Biochemist: The target is an XRE family transcriptional regulator from Burkholderiaceae, with this sequence: MPIHYKHPPAKNLADLKAELGLTGKQMADLCWLAGDQHWRKYTNPRDPRPMSAQMLFTMMAQLELDKETLERIFERMRRAGAEFSPVPDGEQQP

The starting design is a 66-residue minibinder: SSEERLDAVIDEIVEFFMWVAEEEAAGNENIAETDPEINQRMPDLAEALAEAVRERDEQRAREARS

Predicted starting complex, target first:
């Protein structure tokens, strides 16, 4: 069975982070990872963890999709029982 | 309609994500990285999403011109 997906090299992921100007925590948030320590597993120069197609899609969707389409996806996930708080409701004071 | 088709693709993507999350909670935390069937499903869904979004945008552009 042919393999349709091949993960990006760790260097390419590190370059993407630099191009976006984001912290490792912010990159982890885009991938729905628990924190920077998990992001670093995918950019580790010695033994990188291969990024799954799902994780890459999660990151790219948030970067490339229009807001309406992304919100429809998030709304559907919330209806299924998921919780997403990319920006907590109360952080922006009145 | 293009809106219904977009919703259907979104449903399929969400069901896949929910299933992966359930497997990870059950202790299969690398299933999205190690199972070839799981890894192959996401590219297919991404293509379906891109097509559905394109159709939605084309439909809205036609409606805006009329």
């Amino acid at each position: 069975m042919p393999i349709h997906y091949k993960h990006p090299p760790a260097k390419n992921l590190a370059d993407l982070k630099a191009e976006l100007g984001l912290t490792g925590k912010q990159m982890a948030d885009l991938c729905w990872l628990a924190g920077d320590q998990h992001w670093r597993k995918y950019t580790n120069p010695r033994d990188p963890r291969p990024m799954s197609a799902q994780m890459l899609f999660t990151m790219m969707a948030q970067l490339e999709l229009d807001k309406e389409t992304l919100e429809r996806i998030f709304e559907r996930m919330r209806r299924a029982g998921a919780e997403f708080s990319p920006v907590p409701d109360g952080e922006q004071q009145p | 309609s293009s809106e219904e088709r977009l919703d259907a693709v979104i449903d399929e993507i969400v069901e896949f994500f929910m299933w992966v999350a359930e497997e990870e909670a059950a202790g299969n935390e690398n299933i999205a990285e190690t199972d070839p069937e799981i890894n192959q499903r996401m590219p297919d869904l991404a293509e379906a999403l891109a097509e559905a979004v394109r159709e939605r945008d084309e439909q809205r552009a036609r409606e805006a011109r009329s």

Where does it sit?

Structural biologist: Its two helices cover a nonpolar patch around the target's F57, L65, I73 and M77, bordered by charged residues such as R72 and R76. All structures and binding effects here are computed and would need checking by experiment. Each step is compared with the reference, the best design so far.

Biochemist: What happens with the binder mutation M42L?

Structural biologist: M42, in helix 2, lies against the target's A53, Q54 and F57. Leucine ranks lower. It keeps those neighbours, but a salt bridge and a hydrogen bond disappear elsewhere, so its branched shape may shift how the binder sits.

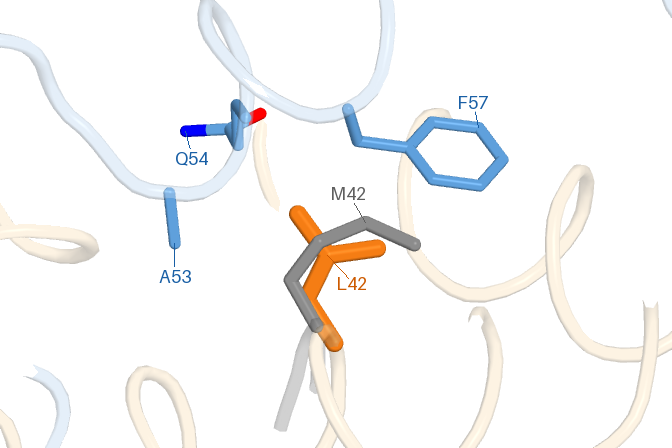
M42L beside target A53, Q54 and F57, with the old side chain gray, the new one orange and target residues blue. The close-ups each come from a single predicted structure, whose polar contacts are dashed; a bond that most other predictions lack is treated as absent in the text.

Biochemist: And N30G?

Structural biologist: This loop asparagine only grazes target R49. The mutation is predicted to be tolerated, without gain. Glycine makes no lasting contact, suggesting the side chain contributes little.

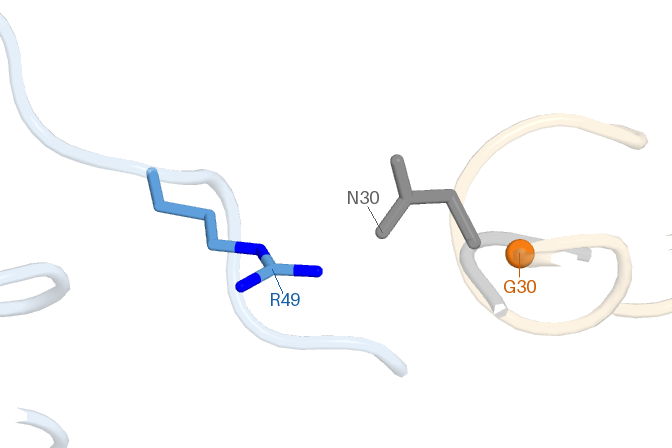
N30G near target R49.

Biochemist: How does M18L fare?

Structural biologist: M18, in helix 1, rests on target A80. The ranking hardly moves. Leucine covers the same alanine, so either nonpolar side chain seems adequate.

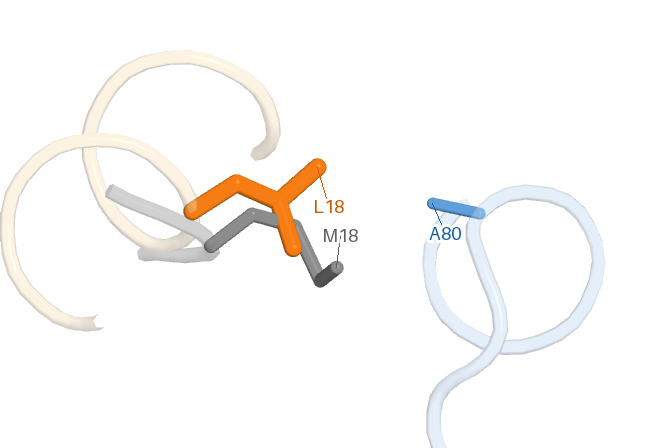
M18L beside target A80.

Biochemist: What about its neighbour, with F17W?

Structural biologist: F17 nestles among the target's W32, Q54, F57 and M77. Tryptophan comes out behind in the prediction. It keeps those partners and adds target T58 and I73, so the contacts don't explain the drop; the larger ring may fit less comfortably.

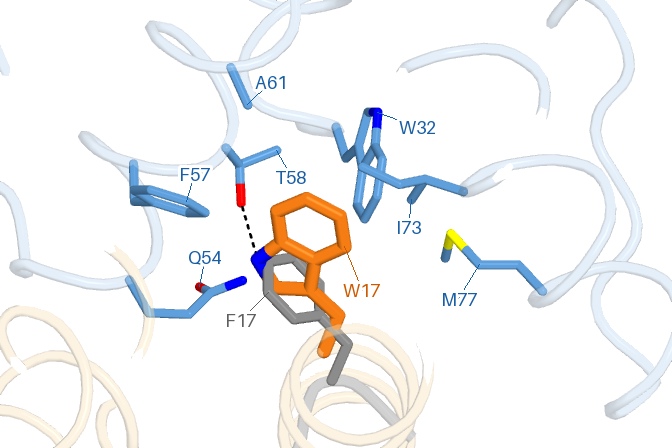
F17W among target W32, Q54, F57, T58, I73 and M77.

Biochemist: What does N39E do?

Structural biologist: N39, in helix 2, touches target Y5 and hydrogen-bonds to the backbone of target A53. The two designs rank about level. Glutamate stays against Y5 without the hydrogen bond, which therefore looks dispensable.

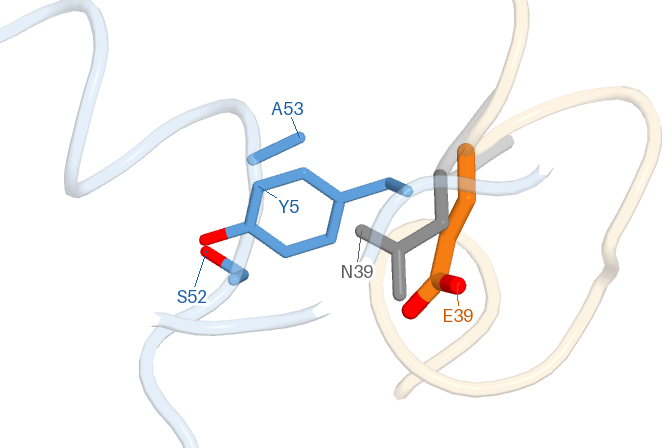
N39E with target Y5, S52 and A53.

Biochemist: And E3S, at the start of helix 1?

Structural biologist: E3 holds target R72 through a salt bridge and a backbone hydrogen bond. Serine is predicted to be damaging. It scarcely reaches the arginine and, being short and neutral, probably cannot replace the charge pairing.

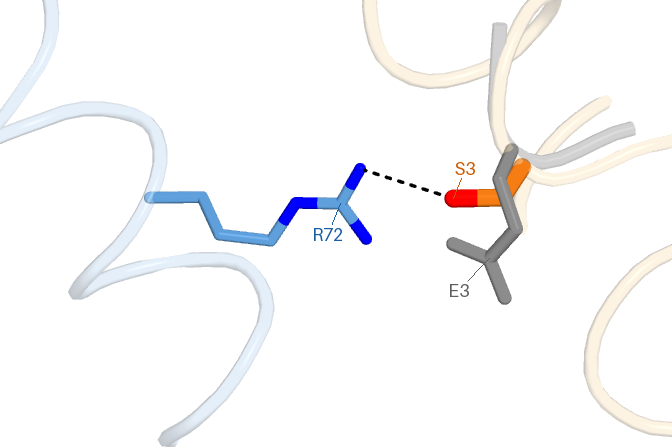
E3S near target R72.

Biochemist: How about L49I?

Structural biologist: L49, in helix 2, sits against the target's F57 and L65. Isoleucine ranks lower. It retains F57 but loses L65, and some contacts elsewhere go too. Branching nearer the backbone probably costs it the reach to span both.

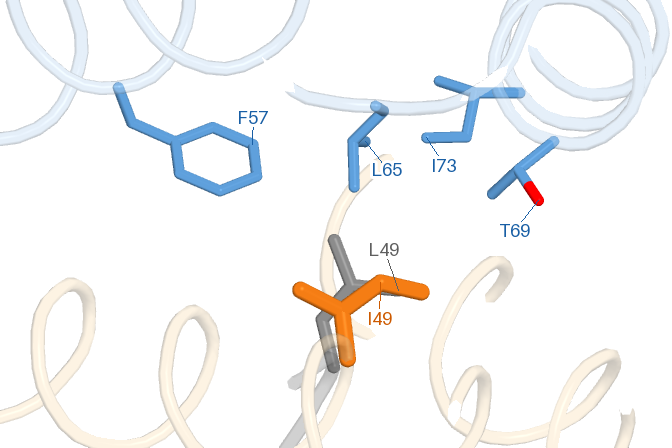
L49I with target F57, L65, T69 and I73.

Biochemist: And L49T at the same position?

Structural biologist: This replaces the same leucine between target F57 and L65, and it comes out far behind in the prediction. No reliable binding arrangement emerges. Threonine branches like isoleucine but is smaller and polar, which likely compounds poor reach with a hydroxyl in an oily patch.

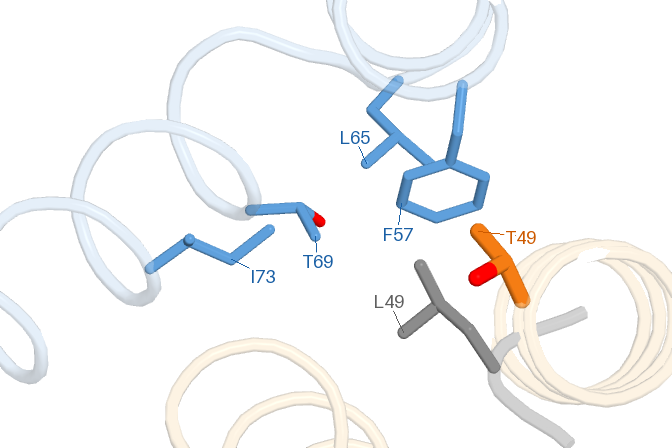
L49T with target F57, L65, T69 and I73.

Biochemist: What follows from V14W?

Structural biologist: V14, in helix 1, tucks against the target's R76 and M77. Tryptophan ranks far lower, and the binder can no longer be placed with confidence. A space that suits valine may be too tight for a double ring.

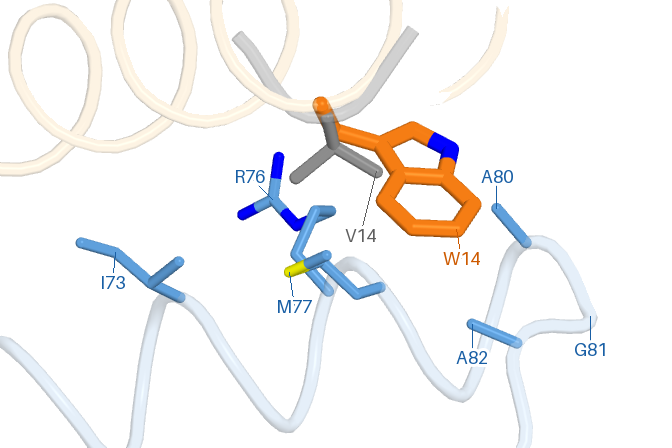
V14W among target I73, R76, M77 and A80.

Biochemist: What about reversing a charge with R60E?

Structural biologist: R60, in helix 2, forms a salt bridge with target E68 but also lies near the positive target R72. The reversal is predicted to be damaging. Glutamate finds no steady partner, so losing the bridge apparently outweighs any relief from repulsion.

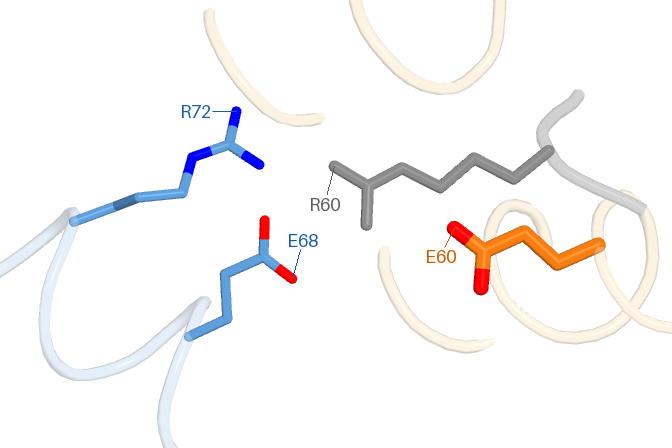
R60E near target E68 and R72.

Biochemist: How does P43V fare?

Structural biologist: P43, within helix 2, contacts the target's Y5 and A53. Valine ranks far higher, and this design becomes the reference. V43 lies against target I3 and Y5, while binder N39 gains packing against target A53. Valine probably offers a better nonpolar surface to the target's N-terminal loop. Removing proline, which lacks a backbone NH, may also steady the helix.

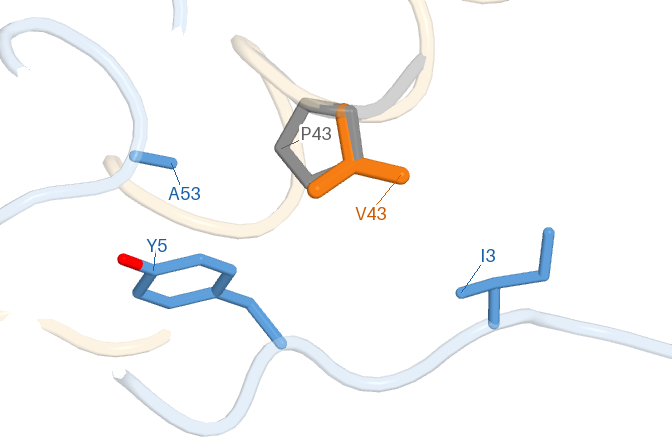
P43V with target I3, Y5 and A53.

Biochemist: With V43 carried forward, what does I10A do?

Structural biologist: I10, in helix 1, presses against the target's I73 and R76. The prediction puts alanine far behind. It only brushes those residues, and binder V43 loses touch with target I3. A lone methyl group likely leaves a gap that loosens the wider interface.

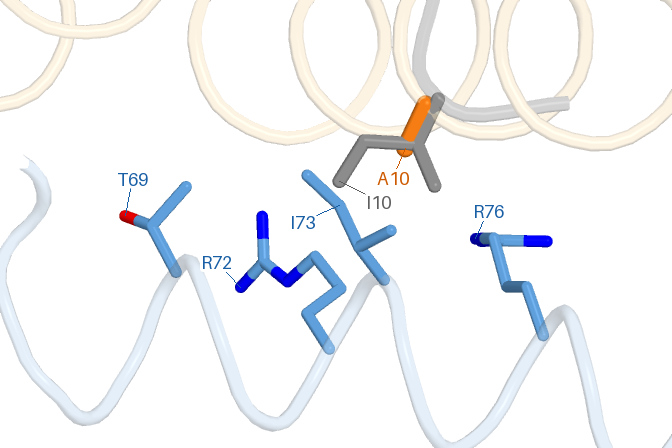
I10A with target T69, R72, I73 and R76.

Biochemist: And V14E?

Structural biologist: Here again the valine lies against target R76 and M77. Glutamate is predicted to be severely damaging, leaving no dependable model of the complex. Despite the nearby arginine, burying a charge is probably costly. Together with V14W, this suggests the position needs something both compact and nonpolar.

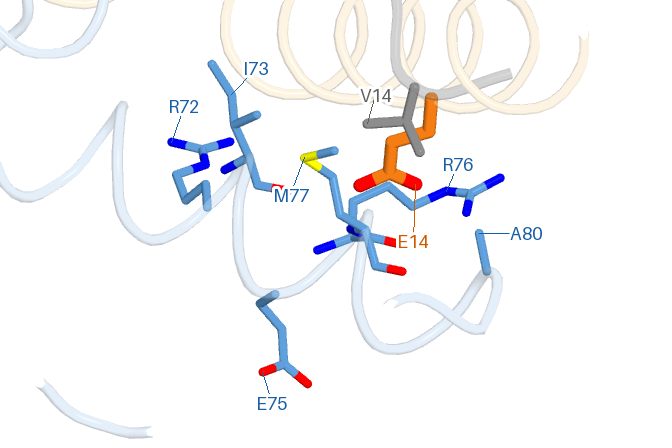
V14E laid onto the earlier design's pose, near target I73, R76, M77 and A80.

Biochemist: What about R41A?

Structural biologist: R41, in helix 2, has no persistent contact with the target. Alanine ranks about the same, so the reference keeps arginine. The new residue makes no steady contact either, consistent with a position outside the interface.

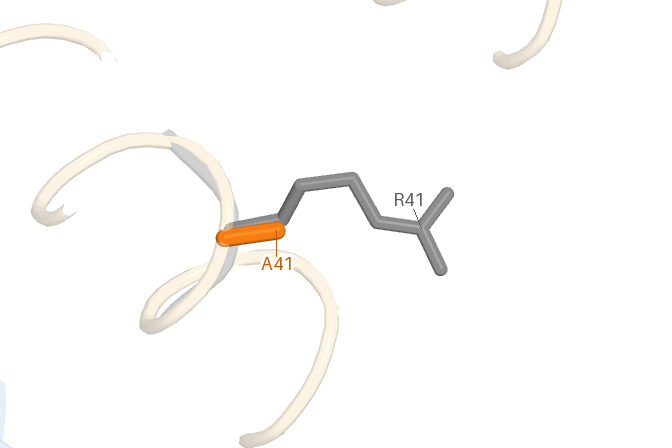
R41A on the binder, with no target residue close enough to show.

Biochemist: And next door, Q40A?

Structural biologist: In the reference, Q40 hydrogen-bonds to the backbone of target I3. Alanine comes out ahead in the prediction and joins V43 in the new reference. It trades the hydrogen bond for nonpolar contact with I3. A small, helix-favoring side chain may suit that isoleucine better than a flexible polar one.

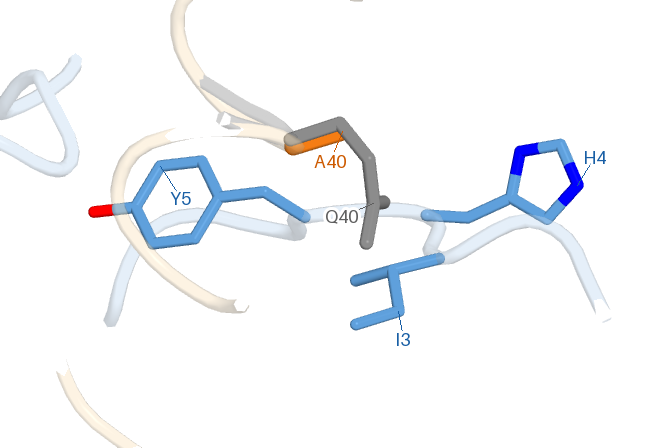
Q40A with target I3, H4 and Y5.

Biochemist: From there, what does V20G do?

Structural biologist: V20, in helix 1, leans on target Q54. This step ranks lower. Glycine hardly meets Q54, and although some contacts appear elsewhere, binder E15 loses its salt bridge to target R76. Reduced packing and a more flexible helix could both contribute.

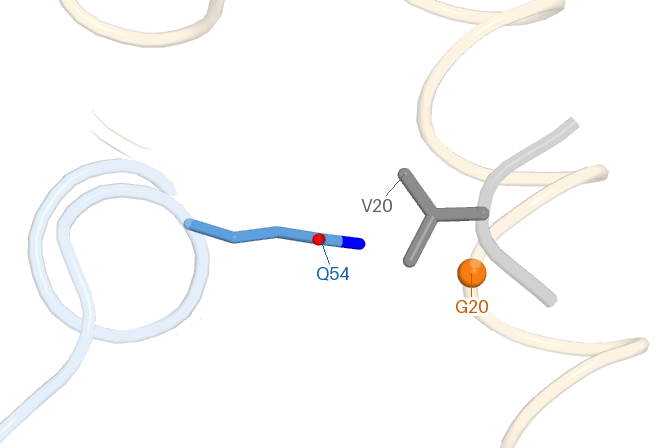
V20G beside target Q54.

Biochemist: How about R56Y?

Structural biologist: R56, in helix 2, forms a salt bridge with target D66 and a hydrogen bond with target T69, close to target R72. Tyrosine ranks far lower. It makes neither bond and merely skims target E68 and R72, while binder D57 ends up near the like-charged D66. This acidic edge probably needs a positive partner.

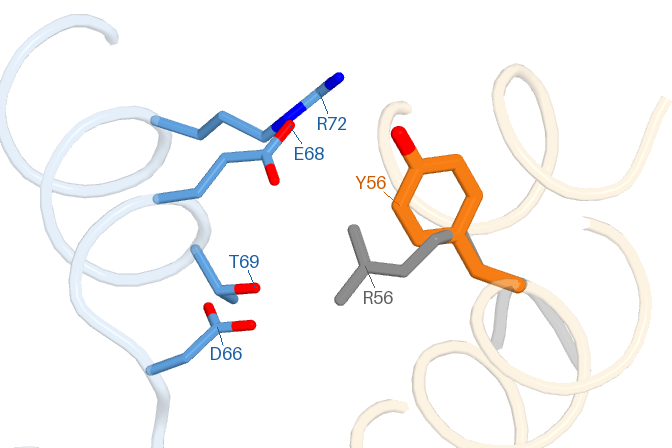
R56Y with target D66, E68, T69 and R72.

Biochemist: Which design is best overall?

Structural biologist: The one carrying P43V and Q40A, which ranks far higher than the start and has a confidently predicted interface: SSEERLDAVIDEIVEFFMWVAEEEAAGNENIAETDPEINARMVDLAEALAEAVRERDEQRAREARS

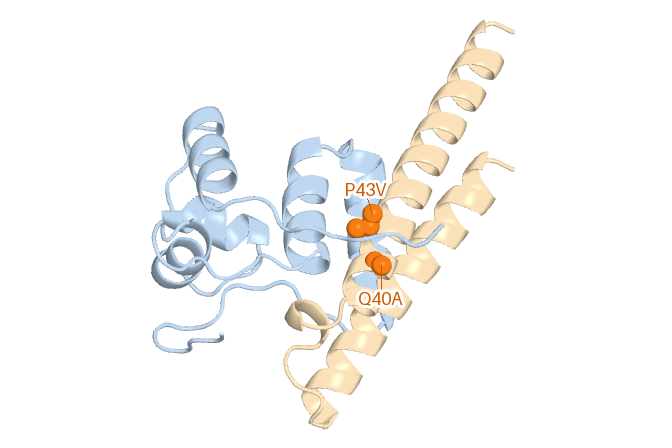
The final complex, with the target pale blue, the binder pale orange and the Q40A and P43V side chains as orange spheres.

Biochemist: So what does this target want from a binder?

Structural biologist: The predictions favor a closely fitted nonpolar core. On binder helix 1, that means isoleucine at 10 and compact valine at 14 against the target's I73, R76 and M77, with phenylalanine at 17 and valine at 20 by target Q54. On helix 2, methionine at 42 and leucine at 49 meet target F57, while alanine at 40 and valine at 43 engage the target's N-terminal loop.

Around that core, they favor complementary charges: binder E3 for target R72, and binder R56 and R60 for target D66 and E68. Binder positions 18, 30, 39 and 41 tolerate the mutations tried. The predictions argue against extra bulk at 14 or 17, a negative charge at 14, trimming 10 or 20, branching at 42, branching near the backbone at 49, proline at 43, and breaking the salt bridges at the rim.